Interviewer: How does a nanobody grip a face of beta strands where greasy and aromatic side chains lie among charged ones? That is the problem posed by this ATP-binding protein from Bifidobacterium bifidum.

The target sequence is: MRRLCDALREELAGKGFHGGFALHDNGLMEDIDPDHMTLLGELLNEIAHNIIRHCPAGCEFDCSVMLHDDVAEVTQYNSVTHPADKSETAVSTRMGLGLCRDRLLHIGGMLRTEVEDGTWMLYARVPLTHQT

The starting nanobody, numbered sequentially along its chain, is: EVQLVESGGGLVQPGGSLRLSCAASGRTSGIIMYGWFRQAPGKGRELVASIVVRMGIPYYPDSVEGRFTISRDNAKRMVYLQMNSLRAEDTAVYYCAALAIVRFGGNTLYWGQGTQVTVSS

A model of the two together, with the target as the first chain:
Amino acid sequence: MRRLCDALREELAGKGFHGGFALHDNGLMEDIDPDHMTLLGELLNEIAHNIIRHCPAGCEFDCSVMLHDDVAEVTQYNSVTHPADKSETAVSTRMGLGLCRDRLLHIGGMLRTEVEDGTWMLYARVPLTHQT
Amino acid sequence: EVQLVESGGGLVQPGGSLRLSCAASGRTSGIIMYGWFRQAPGKGRELVASIVVRMGIPYYPDSVEGRFTISRDNAKRMVYLQMNSLRAEDTAVYYCAALAIVRFGGNTLYWGQGTQVTVSS
Repeated sequence: MRRLCDALREELAGKGFHGGFALHDNGLMEDIDPDHMTLLGELLNEIAHNIIRHCPAGCEFDCSVMLHDDVAEVTQYNSVTHPADKSETAVSTRMGLGLCRDRLLHIGGMLRTEVEDGTWMLYARVPLTHQT
Repeated sequence: EVQLVESGGGLVQPGGSLRLSCAASGRTSGIIMYGWFRQAPGKGRELVASIVVRMGIPYYPDSVEGRFTISRDNAKRMVYLQMNSLRAEDTAVYYCAALAIVRFGGNTLYWGQGTQVTVSS
């Protein structure tokens, strides 16, 4: 997970996007489900690619991943590209993140998104163990 | 740069209630999430509640779901943990935590000093 966050931060920086993309590991249980960890990685990839596709170069962004026990909590913020571009941006973002939201819901997780005052905001909760 | 001070711990009987408070001061504008963690003797710290600052979304693990409630008073820069139906297993030192964005693209998790909660007959 840490190598993925570092790689995504480097990719974003190399394309001219500046901000935080950080992992905060507070200890995980030993019974982590690799399929749930893969879903977390796919969510982080989708977040980073949405920044590249939809923010102007040099936009400010933040993405934080907090790992604790059997859960990952993801928060993400960025400036939206332009208020007038919301229809195409919203459709593209909705399709990619919509699939992530459905998969998260299936495993007991959550994905919420909101645009307020020219800021995109995302929160996700990713269970990392199999829920019985 | 962020300081967190907990209060409200104490001794309580099983089935009782207790409200913890956390006062945040310093550079609080960068905080994106608050949490309450607890640590029982001989165990690691575990999260018992978190709240996303801008979206107000709470999270609770199954062990406390329905018994604990996290809330904020943004004007007072206060975070609260209401603990109901307390059990002996809830005995721990409780820590307030804040996840903050720092300059140069990093994140930092700040901790309070902790407050003891003891649930016993």

Designer: It has to cover nonpolar surface while leaving the polar groups with partners or water. Every structure and binding outcome here is a computer prediction, not a measurement.

Interviewer: The start is our working design. What happens with the binder changes R54->K, L99->A and G105->Y together?

Designer: R54 in CDR2 rests on the target's M121. In CDR3, L99 meets target H24, and G105 grazes target G19 and G20. Predicted binding is essentially unchanged, so none is kept. K54 touches the target's M121 and Y77, A99 still reaches H24, and Y105 finds no lasting partner. Similar contacts may explain the similar result.

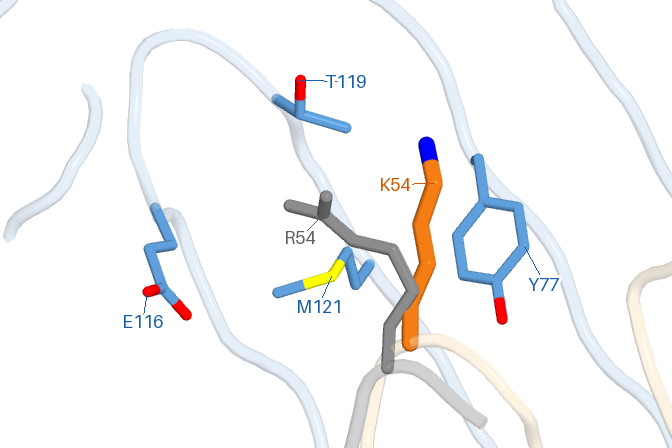
R54->K near target Y77, E116, T119 and M121, with the old side chain gray, the new one orange and target residues blue. These views use one predicted model apiece and draw its polar contacts as dashes; the text counts only contacts that most of the models share.

Interviewer: And the mutant combining M33->K, S50->R and L109->H?

Designer: M33 in CDR1 lies against the target's E73 and Y123, S50 in CDR2 hydrogen-bonds to that same E73, and L109 in CDR3 skims target H24. Predicted binding is sharply reduced, with no reliable placement of the nanobody. Two long cations may crowd the space around E73, but this mutant cannot separate the changes.

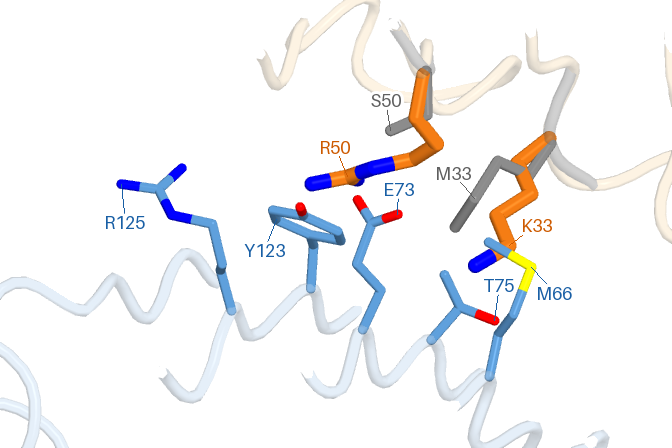
M33->K and S50->R overlaid on the earlier pose, near target E73 and Y123.

Interviewer: What about M55->D?

Designer: M55 in CDR2 spreads across the target's T113, E114, M121, L122 and Y123. Predicted binding is greatly reduced, and no dependable complex emerges. A short carboxylate probably cannot replace that nonpolar coverage, and it would sit near acidic E114.

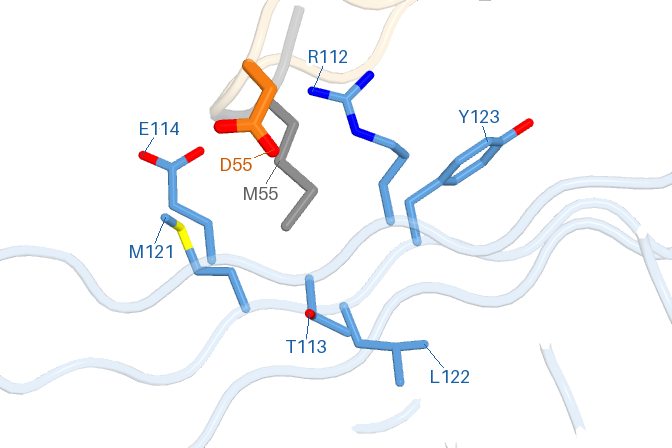
M55->D overlaid on the earlier pose, near target E114, M121 and Y123.

Interviewer: How does G105->F fare?

Designer: This glycine only brushes the target's G19 and G20. Predicted binding is heavily reduced and the docking becomes uncertain. The contacts don't explain it, and bulk alone is a poor answer, since tyrosine is tolerated here alongside two other changes.

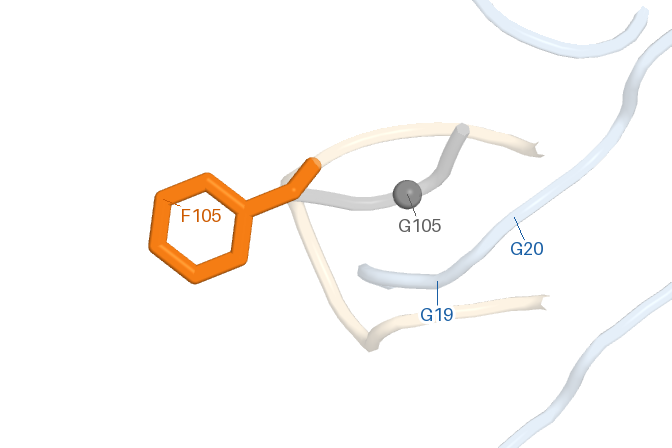
G105->F beside target G19 and G20.

Interviewer: Back at the methionine, what does M55->R do?

Designer: It replaces the side chain covering the target's M121, Y123 and their neighbours. Again predicted binding is sharply reduced, without a trustworthy pose. With both charges disfavored, the likely need is for an uncharged, greasy group.

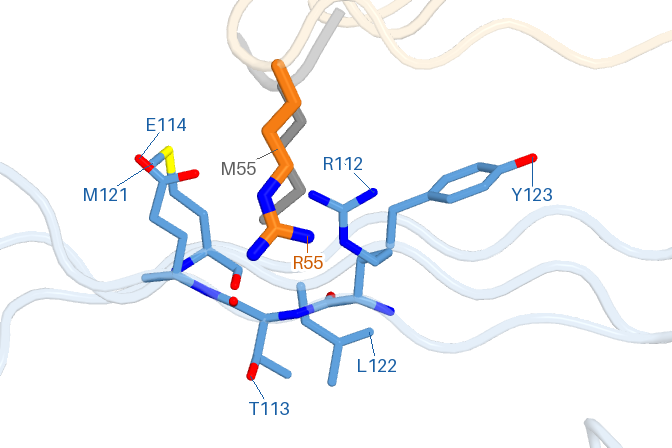
M55->R overlaid on the earlier pose, near target E114, M121 and Y123.

Interviewer: And S50->V?

Designer: The serine hydroxyl donates a hydrogen bond to target E73. Predicted binding is much reduced, and the model settles on no clear arrangement. Valine has no donor, so it may leave that carboxylate covered but unsatisfied.

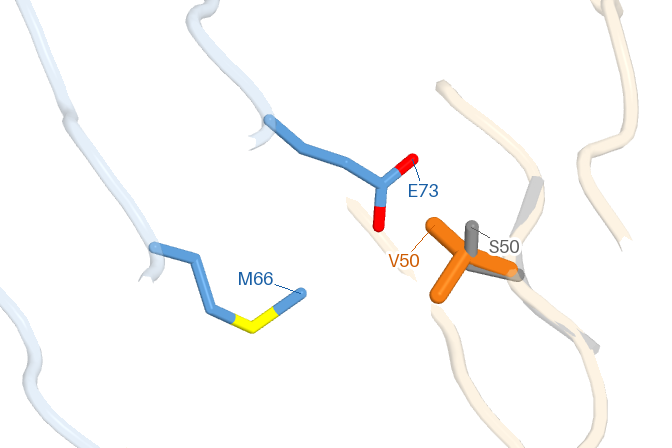
S50->V overlaid on the earlier pose, near target M66 and E73.

Interviewer: What about S50->R alone?

Designer: The same bond to target E73 is at stake. Predicted binding is severely reduced, again with no reliable docking. Arginine can pair with glutamate but is probably too long here. Together with valine, it suggests a need for something both small and polar.

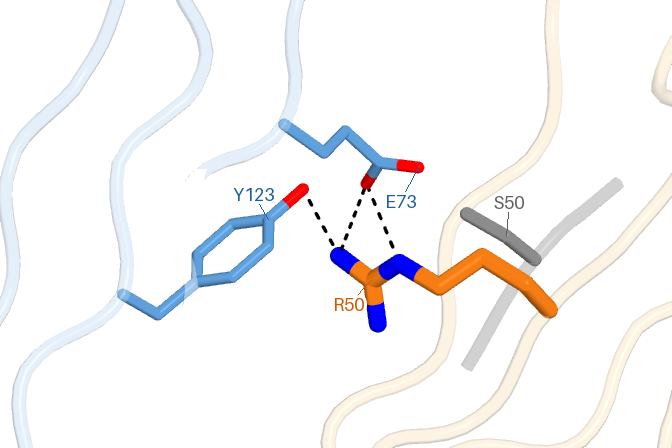
S50->R with target E73 and Y123.

Interviewer: What follows from I32->Y?

Designer: I32 in CDR1 leans on the target's Y77. Predicted binding is plainly reduced and the pose is in doubt. The larger ring may not fit where the compact isoleucine does. The start remains the working design.

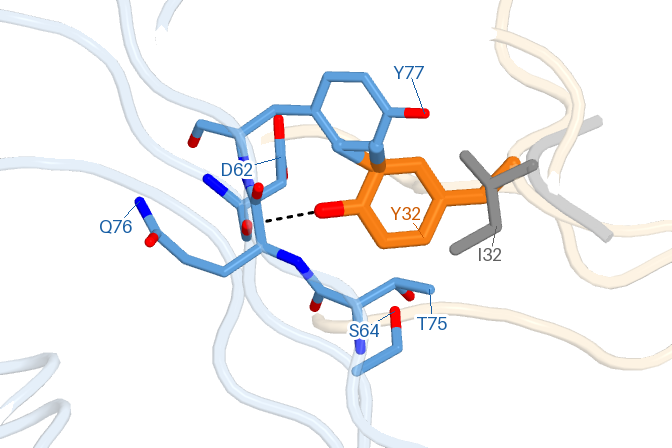
I32->Y near target D62, S64, T75 and Y77.

Interviewer: How about I31->V, G106->Y and N107->T?

Designer: Neither I31 in CDR1 nor G106 in CDR3 has a steady partner, while N107 touches the target's A22 and hydrogen-bonds to its S64. Predicted binding is improved, and this becomes the working design. T107 hydrogen-bonds to target H24, Y106 grazes target D62, V31 stays out of contact, and binder W111 now meets target N26. A better seated CDR3 is plausible, though no single change can take the credit.

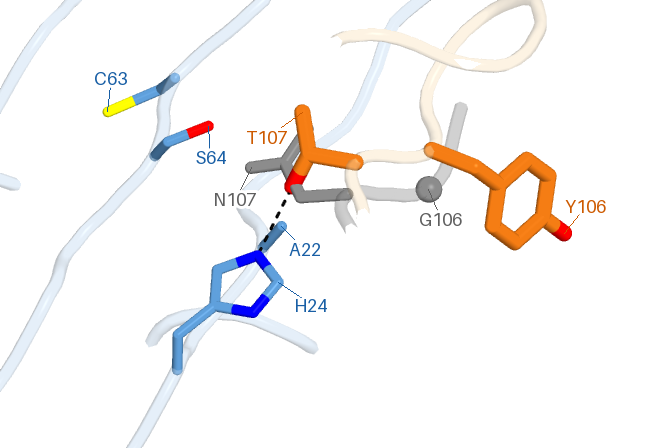
N107->T and G106->Y near target A22, H24 and S64.

Interviewer: On that background, what do M55->R, L99->S and Y106->R give?

Designer: M55 covers the target's R112, T113, M121 and Y123, L99 contacts its H24, and Y106 just reaches its D62. Predicted binding is sharply reduced, with no credible pose. Arginine at 55 does comparable damage alone on the starting design, so we learn little about the other two.

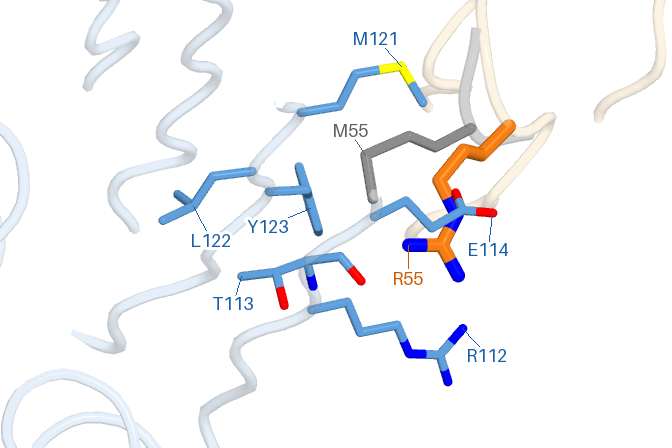
M55->R overlaid on the earlier pose, near target R112, M121 and Y123.

Interviewer: And M33->K by itself?

Designer: The methionine lies against target E73 and Y123. Predicted binding is clearly reduced, so it is not kept. K33 does form a salt bridge with E73, and binder I32 gains target T75, while binder W111 loses target N26. The ion pair may not repay the cost of stripping water from lysine.

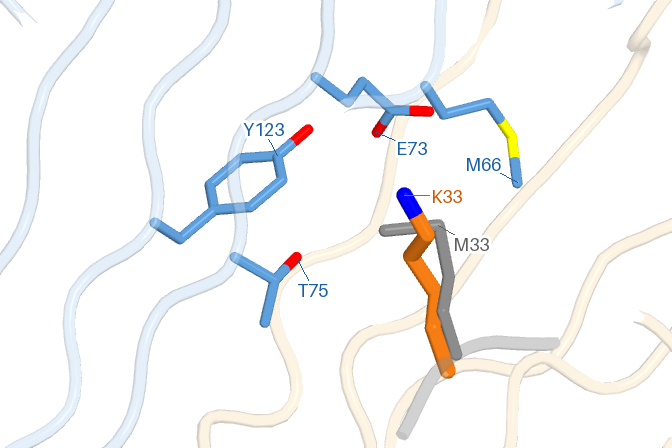
M33->K near target M66, E73 and Y123.

Interviewer: What about M33->Q?

Designer: It replaces the same contacts with target E73 and Y123. This time predicted binding is improved, giving a new working design. Q33 hydrogen-bonds to E73, and binder L99 gains target M66. The W111 contact goes here too, so that loss is unlikely to explain lysine's result. A neutral amide probably satisfies the carboxylate without burying another charge.

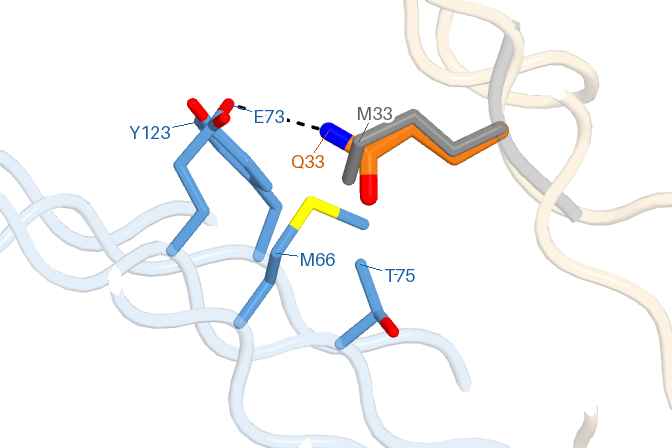
M33->Q near target M66, E73 and Y123.

Interviewer: What does P58->E do?

Designer: P58 in CDR2 hydrogen-bonds through its backbone to the target's R125. Predicted binding is improved, and the change is carried forward. E58 keeps that bond, framework L47 gains a backbone hydrogen bond to target D69, and binder L99 loses target M66. No salt bridge appears, so removing proline's constraint may simply let the backbone settle.

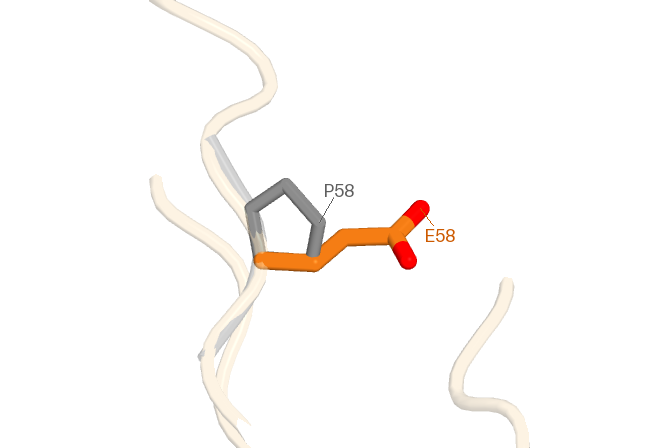
P58->E, with no target residue close enough to be drawn.

Interviewer: And T108->E?

Designer: T108 in CDR3 makes only glancing contact with target H24. Predicted binding is about unchanged, and threonine stays. Glutamate touches H24 just as lightly, suggesting a position that mostly faces water.

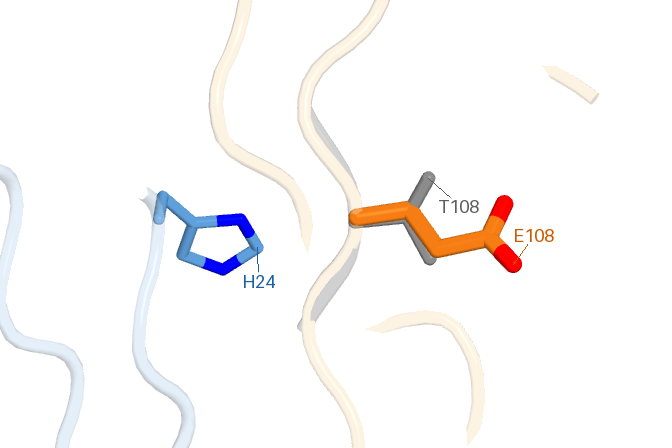
T108->E beside target H24.

Interviewer: What about F104->G, Y106->L and L109->Q, all in CDR3?

Designer: In the working design, F104 rests on the target's E60, Y106 makes a backbone hydrogen bond to its D62, and L109 contacts its M66. Predicted binding is improved, and all three are kept. G104 forms a backbone-to-backbone hydrogen bond with target G20, which L106 brushes. Q109 lies against target H24 and hydrogen-bonds to target N26, while binder G105 loses its backbone bond to D62. The loop seems to reseat, perhaps helped by glycine's flexibility, but the contributions cannot be separated.

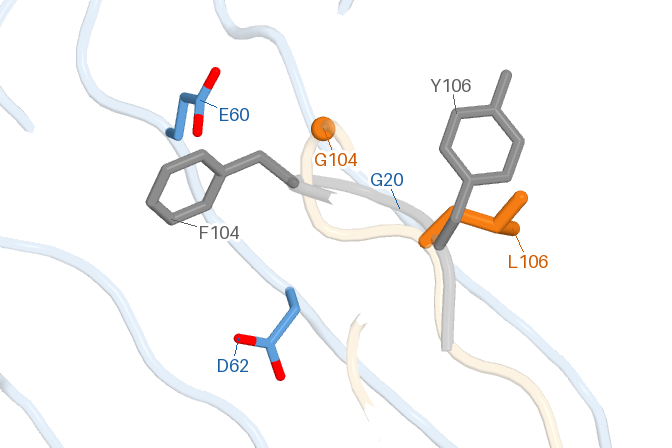
F104->G and Y106->L near target G20, E60 and D62.

Interviewer: And I101->R, T108->V and Q109->L?

Designer: I101 contacts the target's D62, T108 skims its H24, and Q109 engages its H24 and N26. Predicted binding is effectively unchanged, so the working design stands. R101 forms a salt bridge with D62 and touches target Y77, V108 remains peripheral, and binder T107 gains a backbone bond to H24. L109 returns to target M66, giving up the N26 bond. Gains and losses may cancel.

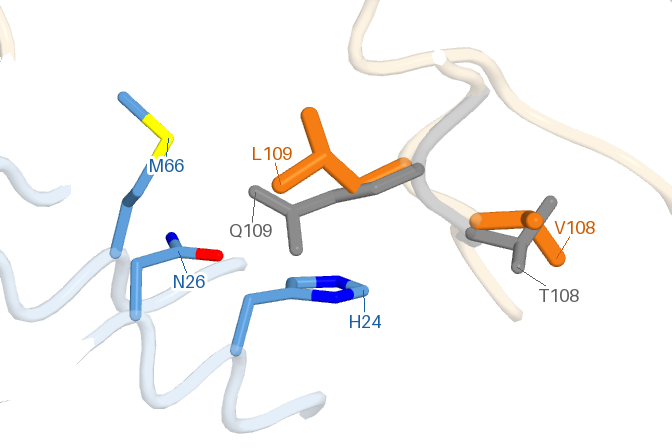
Q109->L and T108->V near target H24, N26 and M66.

Interviewer: Which design comes out best overall?

Designer: The one carrying I31->V, M33->Q, P58->E, F104->G, G106->L, N107->T and L109->Q. Its predicted binding is greatly improved over the start, and its modelled interface is confident.

Its sequence is: EVQLVESGGGLVQPGGSLRLSCAASGRTSGVIQYGWFRQAPGKGRELVASIVVRMGIEYYPDSVEGRFTISRDNAKRMVYLQMNSLRAEDTAVYYCAALAIVRGGLTTQYWGQGTQVTVSS

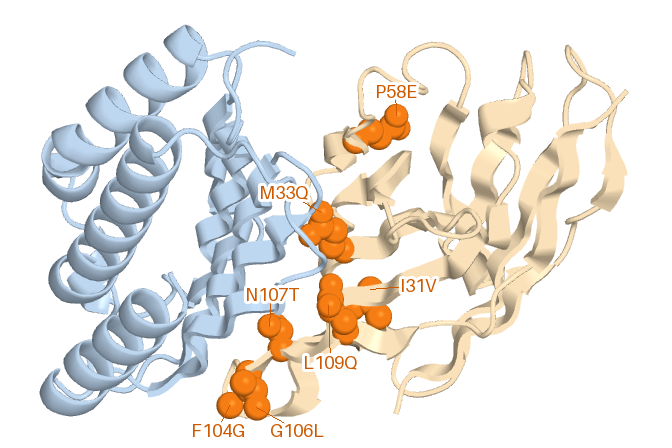
The final complex, with the target pale blue, the binder pale orange and side chains that differ from the start as orange spheres.

Interviewer: So what does this target want from a binder?

Designer: The predictions favor nonpolar coverage of the target's M121 and Y123, supplied by binder M55 with V52 and I57 alongside. Binder Y59 covers target V71 and R125, R54 pairs with target E116, and the compact I32 suits target Y77. For target E73 they favor neutral hydrogen-bond donors, a small serine at binder position 50 and glutamine at 33.

They also favor backbone bonds from binder L47 and E58 to target D69 and R125. In CDR3, the favored combination has G104 bonding to target G20, T107 to target H24 and S64, and Q109 to target N26, while position 108 seems permissive.

On the binder, they argue against either charge at 55, valine or arginine at 50, lysine at 33, tyrosine at 32 and phenylalanine at 105. An added salt bridge is no guarantee of better predicted binding here.